Designing a minibinder for a D-Ala-D-Ala dipeptidase

How does a small helical protein hold on to a surface where leucines and phenylalanines lie among amides and charged side chains? Covering the oily groups also takes water away from their polar neighbours, which then need other partners. That is the problem posed by this site on a D-Ala-D-Ala dipeptidase from the Patescibacteria group.

The target sequence, possibly one domain of the enzyme: MSRKILSYQDLIQIEAGDNQEPLVSLNKIYPNIDCQYEKQDMKSIAGEEIYVRSSVAEKLNKVNLALKKINQDYRLKIVYGYRHPDIQKKYFDKRKKELTLQNPNLSPEQSKGLTHNFVAAPEVAGHVVGGAIDLTITSSQGDLDMGTMIGDFTDSDKIKTFAKNISQAQKENRQLLHDLMLKENFAPFYGEWWHFSYGDKEWAAFYGHQKSLYSILDFKK

The starting binder, 84 residues long: QRRLDDRDAVEYMILYIMMMKRARSASDRDLLRRFRERLRRRMTPSQERQLQEALRRSEDADDDDDPEFAAKLRQFAREFIEES

Predicted structure:
């Protein structure tokens, strides 16, 4: 079943909360979870450590334990968590400039909404509040076959969580991750099989909340 | 077929230009041609003149190799073609 991809206007309607949960290092708190950055954009800020909100870390540990009960050889592999808001803003502003270069009369709201379809606007993005993670399942044989690598956008139809043009085994592996994550109240993003969040605006919209738990924070290790 | 309002027309013009600068394969060029054909059928004469002016002003994007952006552009084009 396909789900709606939320627009900037959908997400900005959700009030930003701030329950002041700390960011914690997944690498240090739960060493049984594999943490390995896919991108190097956080290296100067966090080194090799992946940070998330404390409740997100606790939930990930519960998912990892549940996964181990299903197969002793399986564990979670997290490849991204907290993103510094300066990095998100840089990506957003670069794309906005490129999209609007030939159209100086776009309204600020139209420019932002169009750009958000390609790069999340910082004020509604999940990674900048410490609530979103990108992850897969790994084993002694390597990462489970999900049909694509994380971040492989060569076929945008294959990266959707419930893509039809992947093998039955790949669908089952995606379903396993999806069901375990949702059991711990993460929200999926159905445009990307690897992306889940808790406490951000995407999560609030998915579960019908008017207010998120987390707001943007400025953290450097 | 319903004509685009001016807001939607500007957005699809921008997306068309971004795709044009990135079309590499025969498949990309075919998608671009189909997108342009559907866009023309839904644009007013004023919007068409605006697109022609934007095309004259456009410059090549010289090295954007962001595959995520390219994939999302293709997806928007396919969805627009299917709606039309």
């Amino acid at each position: 079943m396909s789900r709606k991809i939320l627009s900037y206007q959908d997400l900005i309607q959700i009030e930003a909360g701030d329950n002041q949960e700390p960011l914690v290092s997944l690498n240090k708190i739960y060493p049984n979870i594999d943490c390995q950055y896919e991108k190097q954009d956080m290296k100067s800020i966090a080194g090799e450590e992946i940070y998330v909100r404390s409740s997100v870390a606790e939930k990930l540990n519960k998912v990892n334990l549940a996964l181990k009960k299903i197969n002793q050889d399986y564990r979670l592999k997290i490849v991204y968590g907290y993103r510094h808001p300066d990095i998100q803003k840089k990506y957003f502003d670069k794309r906005k400039k490129e999209l609007t270069l030939q159209n100086p009369n776009l309204s600020p709201e139209q420019s932002k909404g169009l750009t958000h379809n390609f790069v999340a606007a910082p004020e509604v993005a999940g990674h900048v509040v410490g609530g979103a993670i990108d992850l897969t399942i790994t084993s002694s044989q390597g990462d489970l076959d999900m049909g694509t690598m994380i971040g492989d956008f060569t076929d945008s139809d294959k990266i959707k969580t419930f893509a039809k043009n992947i093998s039955q085994a790949q669908k089952e592996n995606r379903q396993l991750l999806h069901d375990l994550m949702l059991k711990e109240n993460f929200a999926p993003f159905y445009g990307e099989w690897w992306h889940f969040s808790y406490g951000d605006k995407e999560w609030a919209a998915f579960y019908g909340h008017q207010k998120s738990l987390y707001s943007i924070l400025d953290f450097k290790k | 077929q319903r004509r685009l309002d001016d807001r939607d027309a500007v957005e699809y013009m921008i997306l068309y230009i971004m795709m044009m600068k990135r079309a590499r394969s025969a498949s990309d060029r075919d998608l671009l041609r189909r997108f342009r054909e559907r866009l023309r059928r839904r644009m007013t004469p004023s919007q068409e003149r605006q697109l022609q002016e934007a095309l004259r002003r456009s410059e090549d994007a010289d090295d954007d190799d962001d595959p995520e952006f390219a994939a999302k552009l293709r997806q928007f084009a396919r969805e627009f073609i299917e709606e039309s």

None of these binders has been made or tested, and every structure and outcome is a computed prediction. Each design is an edited copy of the best binder so far, the incumbent, and is compared with it.

1. Do Arg7His, Met18Lys, Ser58Leu and Pro67Met together strengthen or weaken the complex? They are predicted to weaken it greatly, and the starting binder remains the incumbent. Its Arg7, in helix 1, lies against target Gln110 and makes a backbone hydrogen bond to it, while the other edited residues only graze the target. The new design has no reliable bound arrangement, so we cannot trace the damage to any one edit.

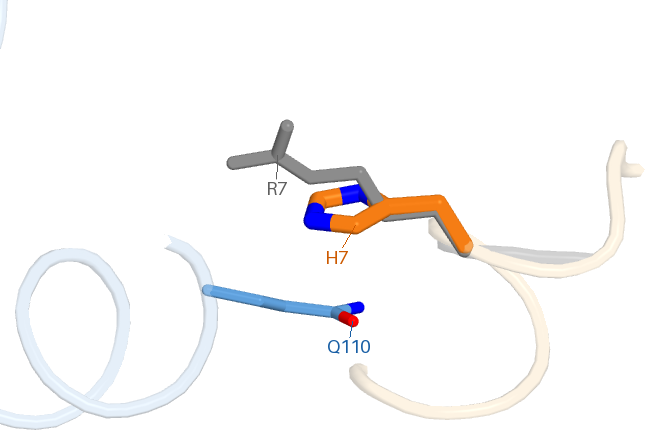
Arg7His near target Gln110, with the variant laid onto the earlier design's pose, the old side chain in gray, the new in orange and the target in blue. Only one of the repeated predictions is pictured each time, with dashes for its possible hydrogen bonds; some don't hold up in repeat predictions, and the text doesn't count them.

2. Would Glu11Val with Arg57Lys be a step backward? Yes, predicted binding worsens, and neither edit is kept. Binder Glu11, in helix 1, hydrogen-bonds to target Gln110 and rests against Leu114, whereas binder Arg57, in helix 3, only brushes target Gln102. A valine side chain cannot make that hydrogen bond, a plausible cost, but the design's placement is too uncertain to confirm it.

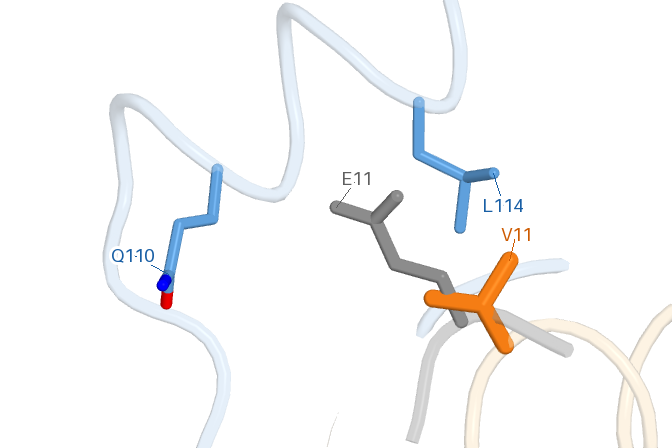
Glu11Val beside target Gln110 and Leu114.

3. Can Ala71Gly and Gln75Phe, both in helix 4, be regarded as beneficial for engaging the target? Yes, the pair is predicted to help, and this design becomes the incumbent. Binder Gln75 hardly reaches the target, but Phe75 lies against target Lys160 and makes a backbone hydrogen bond to Ser156. An aromatic ring may suit the hydrocarbon stem of that lysine. Binder Gly71 gives up most of alanine's contact with target Phe153, which binder Lys72 now meets, and binder Glu68 gains a salt bridge to target Lys39. The helix seems to settle differently, and either edit could be responsible.

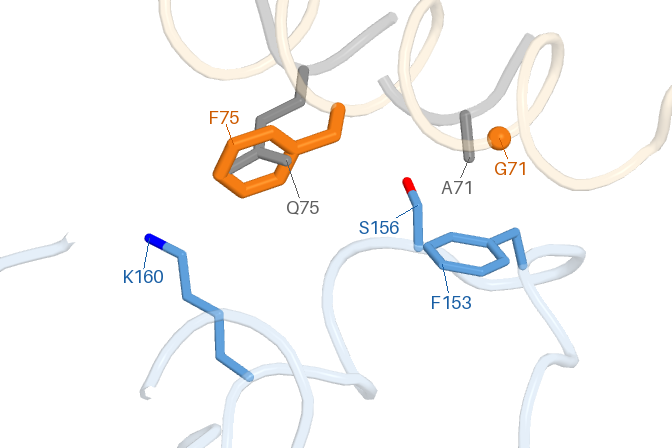
Gln75Phe and Ala71Gly with target Phe153, Ser156 and Lys160.

4. How is the favourability of binding affected by Arg7Gln, Gln50Thr, Arg57His and Arg78Ser? It is predicted to go down, so the incumbent stays. Binder Gln7 still hydrogen-bonds to target Gln110, but binder Glu11 no longer does. In helix 4, the short Ser78 loses arginine's hydrogen bond to target Ser156, and the bond from binder Phe75 goes too. Positions 50 and 57 have little or no contact to lose, so these missing polar links are the likelier cause.

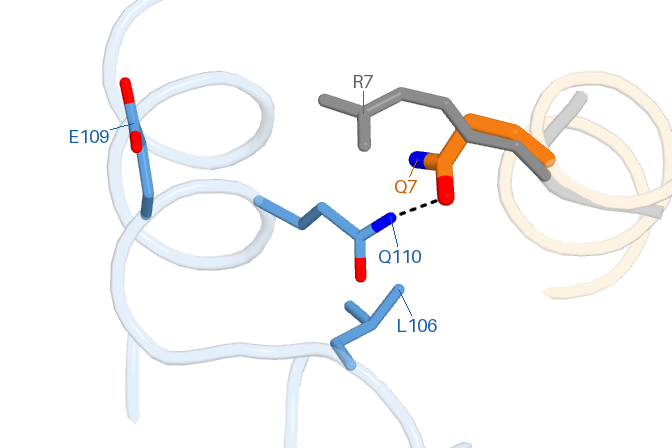
Arg7Gln among target Leu106, Glu109 and Gln110.

5. Up, down or flat: where does binding go after Phe69Leu? Far down, by prediction, and the edit is dropped. Binder Phe69, in helix 4, nestles among target Arg95, Leu99 and Phe118. Leucine is also oily, but it is smaller and lacks a flat face, and this design finds no dependable position on the target. In this incumbent, the ring appears to be an anchor.

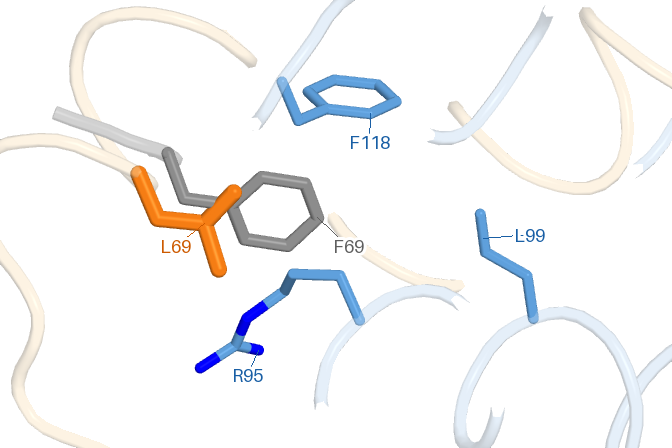
Phe69Leu with target Arg95, Leu99 and Phe118.

6. Does Glu11Leu strengthen or weaken the complex? It weakens the modelled complex severely, and the incumbent stands. Binder Leu11 still touches target Leu114 but cannot hydrogen-bond to Gln110, and binder Arg7 lets go of that glutamine as well. The edit seems to release this end of helix 1 without winning new packing in return.

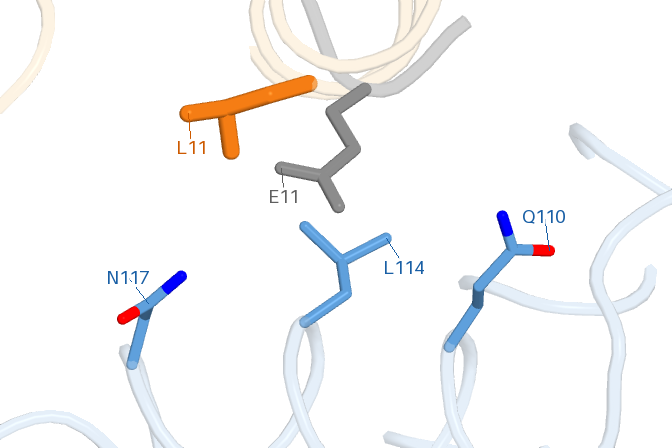
Glu11Leu near target Gln110, Leu114 and Asn117.

7. Would Arg7Asn, Glu59Leu, Asp62Tyr and Phe76His set the binder back? No, the prediction is closer to standing still, so we keep the incumbent. Binder His76, in helix 4, preserves phenylalanine's packing against target Asn117 and Phe118 and adds a hydrogen bond to the Asn117 backbone. Binder Asn7 touches target Gln110 without the earlier hydrogen bond, and binder Phe75 loses its bond to target Ser156. The new Leu59 and Tyr62 add little contact. Gains and losses may simply cancel.

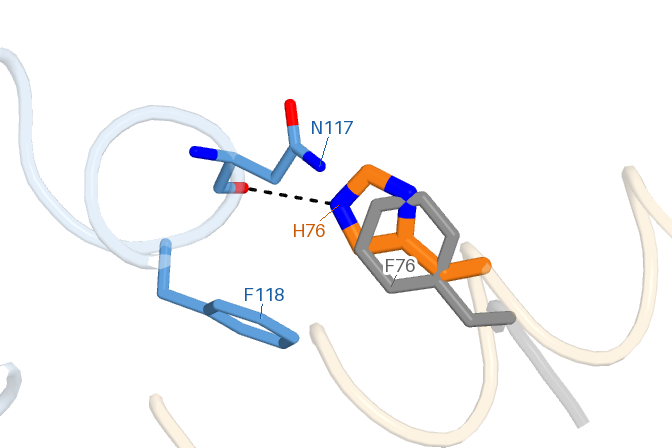
Phe76His beside target Asn117 and Phe118.

8. Can we call Glu11Arg, Leu15Ile, Glu68Lys and Arg74Lys beneficial? No, the set is predicted to be highly detrimental and is discarded. Reversing the charge at binder position 68 trades a salt bridge with target Lys39 for one with target Glu192, which looks a fair exchange. However, binder Arg11 and Arg7 no longer hold target Gln110, and binder Lys74 loses arginine's hydrogen bond to the backbone of target Phe153. Since binder Ile15 still meets target Phe118, those losses are the stronger suspects.

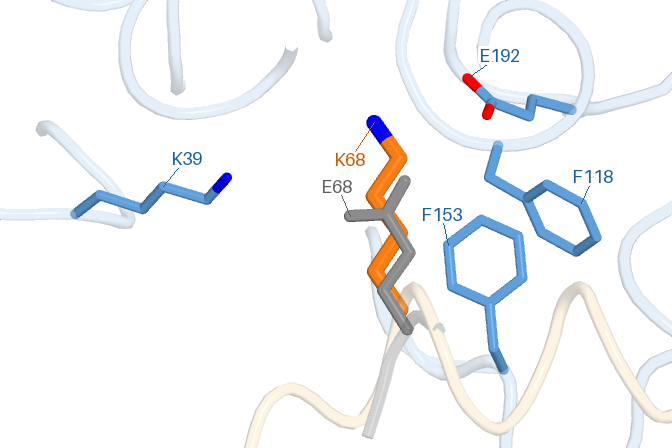
Glu68Lys with target Lys39, Phe118, Phe153 and Glu192.

9. What does Phe69Thr do to the thermodynamic favourability of binding? It falls steeply in the prediction, leaving the incumbent in place. Binder Thr69 hydrogen-bonds to target Arg95 and still touches Phe118, but no longer reaches Leu99. Salt bridges from binder Glu68 to target Lys39 and from binder Glu79 to target Lys160 also vanish. A small polar side chain apparently cannot replace the ring's bulk, even with a new hydrogen bond.

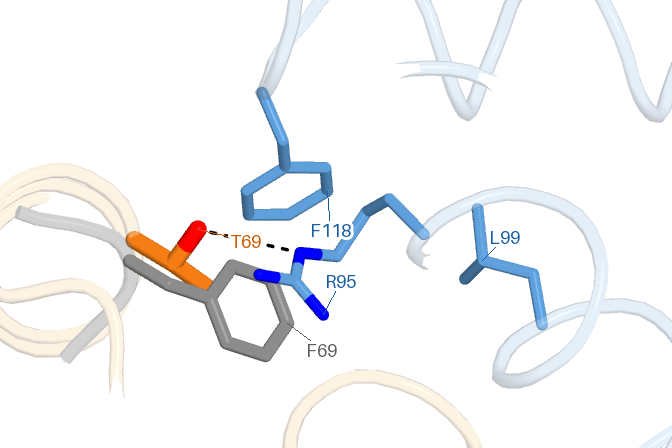
Phe69Thr among target Arg95, Leu99 and Phe118.

10. Is binding up, down or flat after Glu11Leu, Asp62Ser, Ala70Leu and Phe76His? Predicted binding is down, and nothing carries forward. As in design 6, binder Leu11 keeps target Leu114 while the hold on Gln110 disappears. Binder His76 packs much as phenylalanine does, and positions 62 and 70 make no lasting contact. The setback is smaller than with Glu11Leu alone, for reasons the contacts do not reveal.

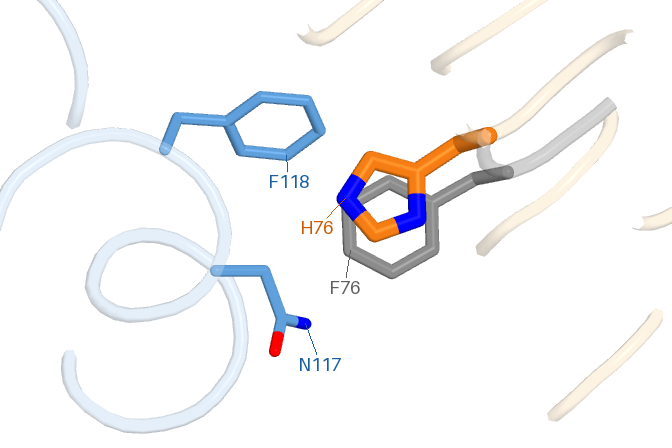
Phe76His with target Asn117 and Phe118.

11. Do Glu11Leu, Ile14Ser, Arg49Ala and Phe69Leu strengthen or weaken the complex? They are predicted to strengthen it, and all four enter the new incumbent. In helix 1, Ile14 lies against target Leu99, Asn103, Leu106 and Leu114, whereas the smaller Ser14 hydrogen-bonds to Asn103. Target Gln110 is released again, but now binder Leu11 spreads across target Leu114, Asn117 and Phe118, and binder Met18 also reaches Phe118. Binder Leu69 sits against target Arg95 and Phe118, while position 49 stays off the interface. Two edits that are each very costly alone thus belong to an improvement. Perhaps shrinking residue 14 lets helix 1 settle onto the oily patch, although no design isolates that edit.

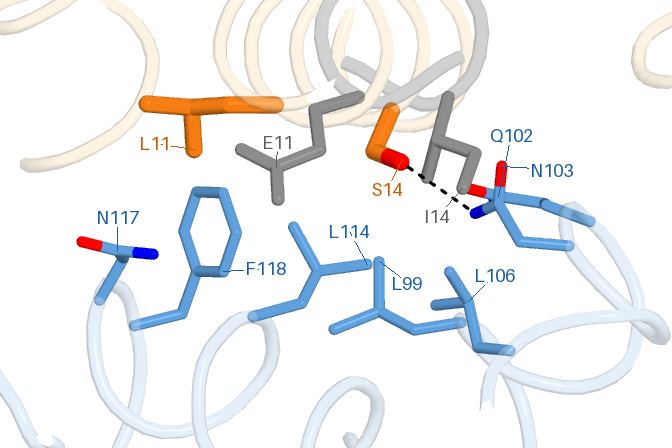
Ile14Ser and Glu11Leu with target Leu99, Asn103, Leu106, Leu114, Asn117 and Phe118.

12. Would Arg74Ile be a step backward? Yes, binding is expected to worsen, and arginine stays. In helix 4, binder Arg74 only skims target Phe153 and Ser156. Ile74 packs against that serine, and binder Arg78 gains a salt bridge to target Asp157. These apparent gains do not explain the result, though an oily side chain may be ill suited to so polar a neighbourhood.

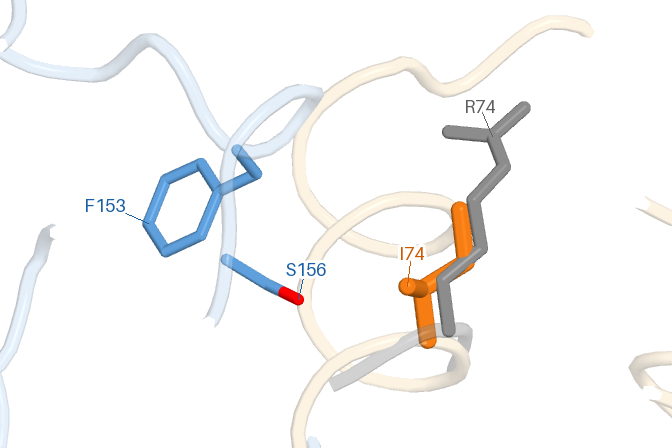
Arg74Ile near target Phe153 and Ser156.

13. Is Ala54Arg beneficial for engagement of the target? No, it is computed to be detrimental, and the incumbent holds. Binder Ala54, in helix 3, fits against target Gln102, while Arg54 hydrogen-bonds to that residue's backbone and to Asn103. Meanwhile binder Arg57 loses its own bond to the same backbone and its contact with target Pro104, and binder Asp64 stops packing against target Lys94. The long side chain may win its bonds by displacing a useful neighbour.

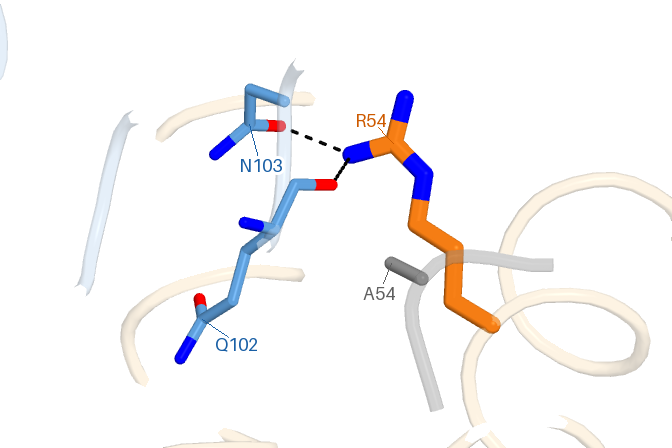
Ala54Arg beside target Gln102 and Asn103.

14. How does the favourability of binding respond to Leu69Ile? It is predicted to be essentially unaffected, so leucine remains. Binder Ile69 keeps target Arg95 but leaves Phe118, which binder Lys72 now covers. The binder's loop residues Asp64 and Asp66 lose salt bridges to target Lys94 and Arg95, respectively, while binder Arg57 gains a hydrogen bond to the backbone of target Leu101. The changes seem to balance.

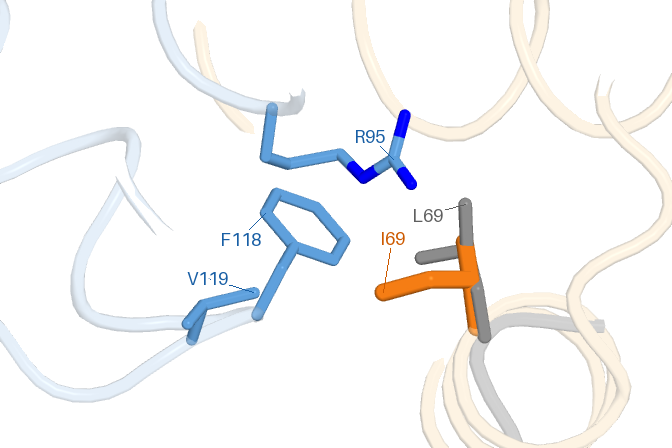
Leu69Ile with target Arg95, Phe118 and Val119.

15. Up, down or flat: binding after Leu15Thr? Up, in the prediction, and this design becomes the incumbent. Both side chains, in helix 1, only brush target Phe118. Elsewhere, binder Lys72 shifts its packing from target Phe153 to Phe118, and binder Phe75 stops packing against target Ser156. The contacts offer no clear explanation, so the benefit may be indirect.

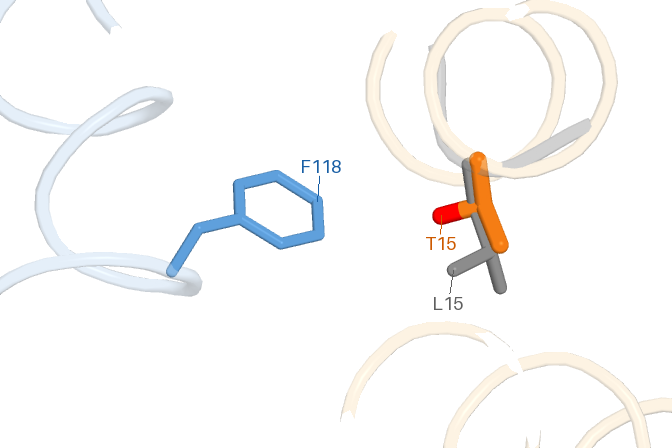
Leu15Thr near target Phe118.

16. Does Lys21Arg strengthen or weaken the complex? It is predicted to do neither and is not adopted. Binder Lys21, in helix 1, scarcely reaches target Glu98, and arginine finds no lasting partner. Keeping the same charge at the fringe of the interface presumably changes little.

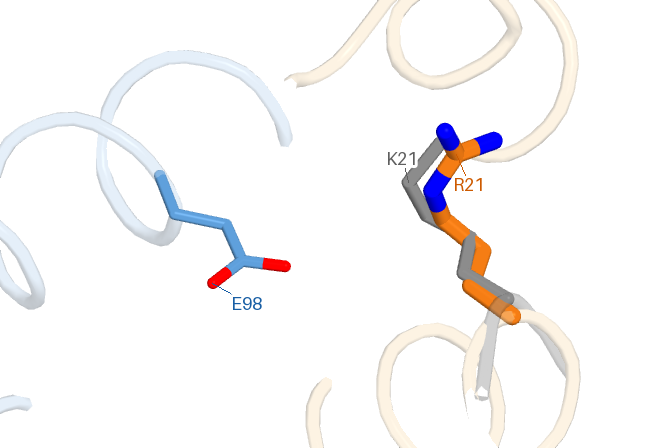
Lys21Arg near target Glu98.

17. Would Met18Arg, Arg22Ala, Leu69Ile and Phe75Pro be a step backward? Yes, predicted binding worsens sharply, and the incumbent stays. No trustworthy complex emerges, so we can only reason from what is removed. Binder Met18 lies across target Glu98, Leu99 and Phe118, a largely oily setting for a new charge. Binder Arg22 supplies a salt bridge to target Glu98 that alanine cannot. Proline removes the ring that rests on target Lys160 and may distort helix 4. Leu69Ile is neutral in design 14, which points suspicion at the other edits.

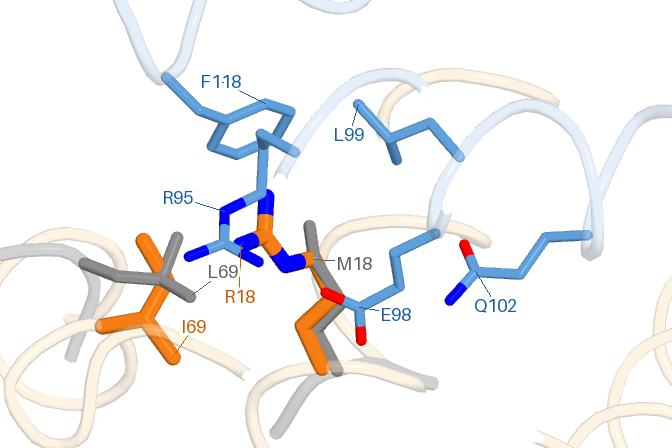
Met18Arg and Leu69Ile, with the variant laid onto the earlier design's pose, near target Arg95, Glu98, Leu99, Gln102 and Phe118.

18. Can Phe76His with Arg78Asn be regarded as beneficial? No, the pair is predicted to be inconsequential, and the incumbent is unchanged. Binder His76 stays against target Phe118 and hydrogen-bonds to the Asn117 backbone, while binder Asn78 preserves the bond to target Ser156. Binder Lys72 loses its hydrogen bond to the backbone of target Phe118, which may offset the gain.

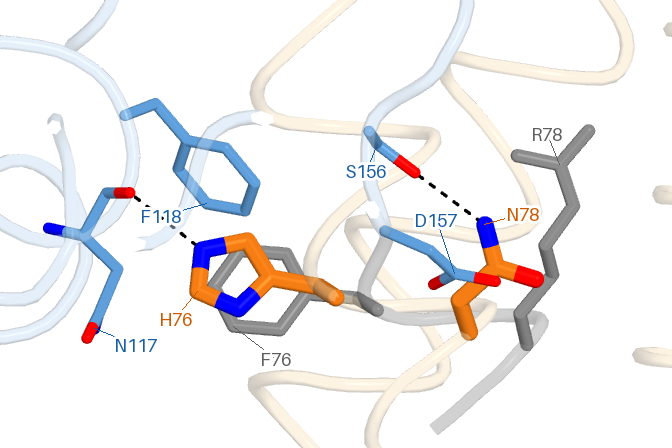
Phe76His and Arg78Asn with target Asn117, Phe118, Ser156 and Asp157.

The best overall is design 15, which carries Glu11Leu, Ile14Ser, Leu15Thr, Arg49Ala, Phe69Leu, Ala71Gly and Gln75Phe. It is predicted to bind far better than the starting binder, and its interface is modelled with confidence.

Its sequence: QRRLDDRDAVLYMSTYIMMMKRARSASDRDLLRRFRERLRRRMTPSQEAQLQEALRRSEDADDDDDPELAGKLRFFAREFIEES

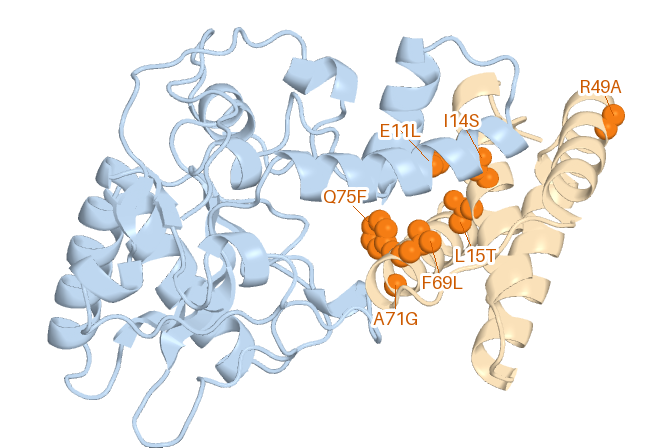
The whole final complex, with the target in pale blue, the binder in pale orange and the side chains that differ from the start as orange spheres.

What, then, does this target want? The predictions favour a hydrophobic cover for its Phe118 and nearby Leu99 and Leu114, supplied by binder Val10, Leu11, Met18, Leu69, Leu73 and Phe76, with the stem of Lys72. Isoleucine serves about as well at 69, and histidine appears acceptable at 76. They also favour threonine at 15 and, as parts of combined edits, a small hydrogen-bonding side chain at 14 facing target Asn103, and glycine at 71 with a ring at 75 against target Lys160.

Around this core, the favoured binder offers polar partners: Asp64 and Asp66 for the target's Lys94 and Arg95 patch, Glu68 for target Lys39, Arg22 for target Glu98, and a hydrogen-bonding side chain at 78 that reaches target Ser156.

The predictions discourage threonine at binder position 69, arginine at 54 and isoleucine at 74. They also discourage giving up binder Glu11 or Phe69 in isolation, since leucines there are favoured only in the combination that includes Ser14, where helix 1 gains packing in exchange for releasing target Gln110.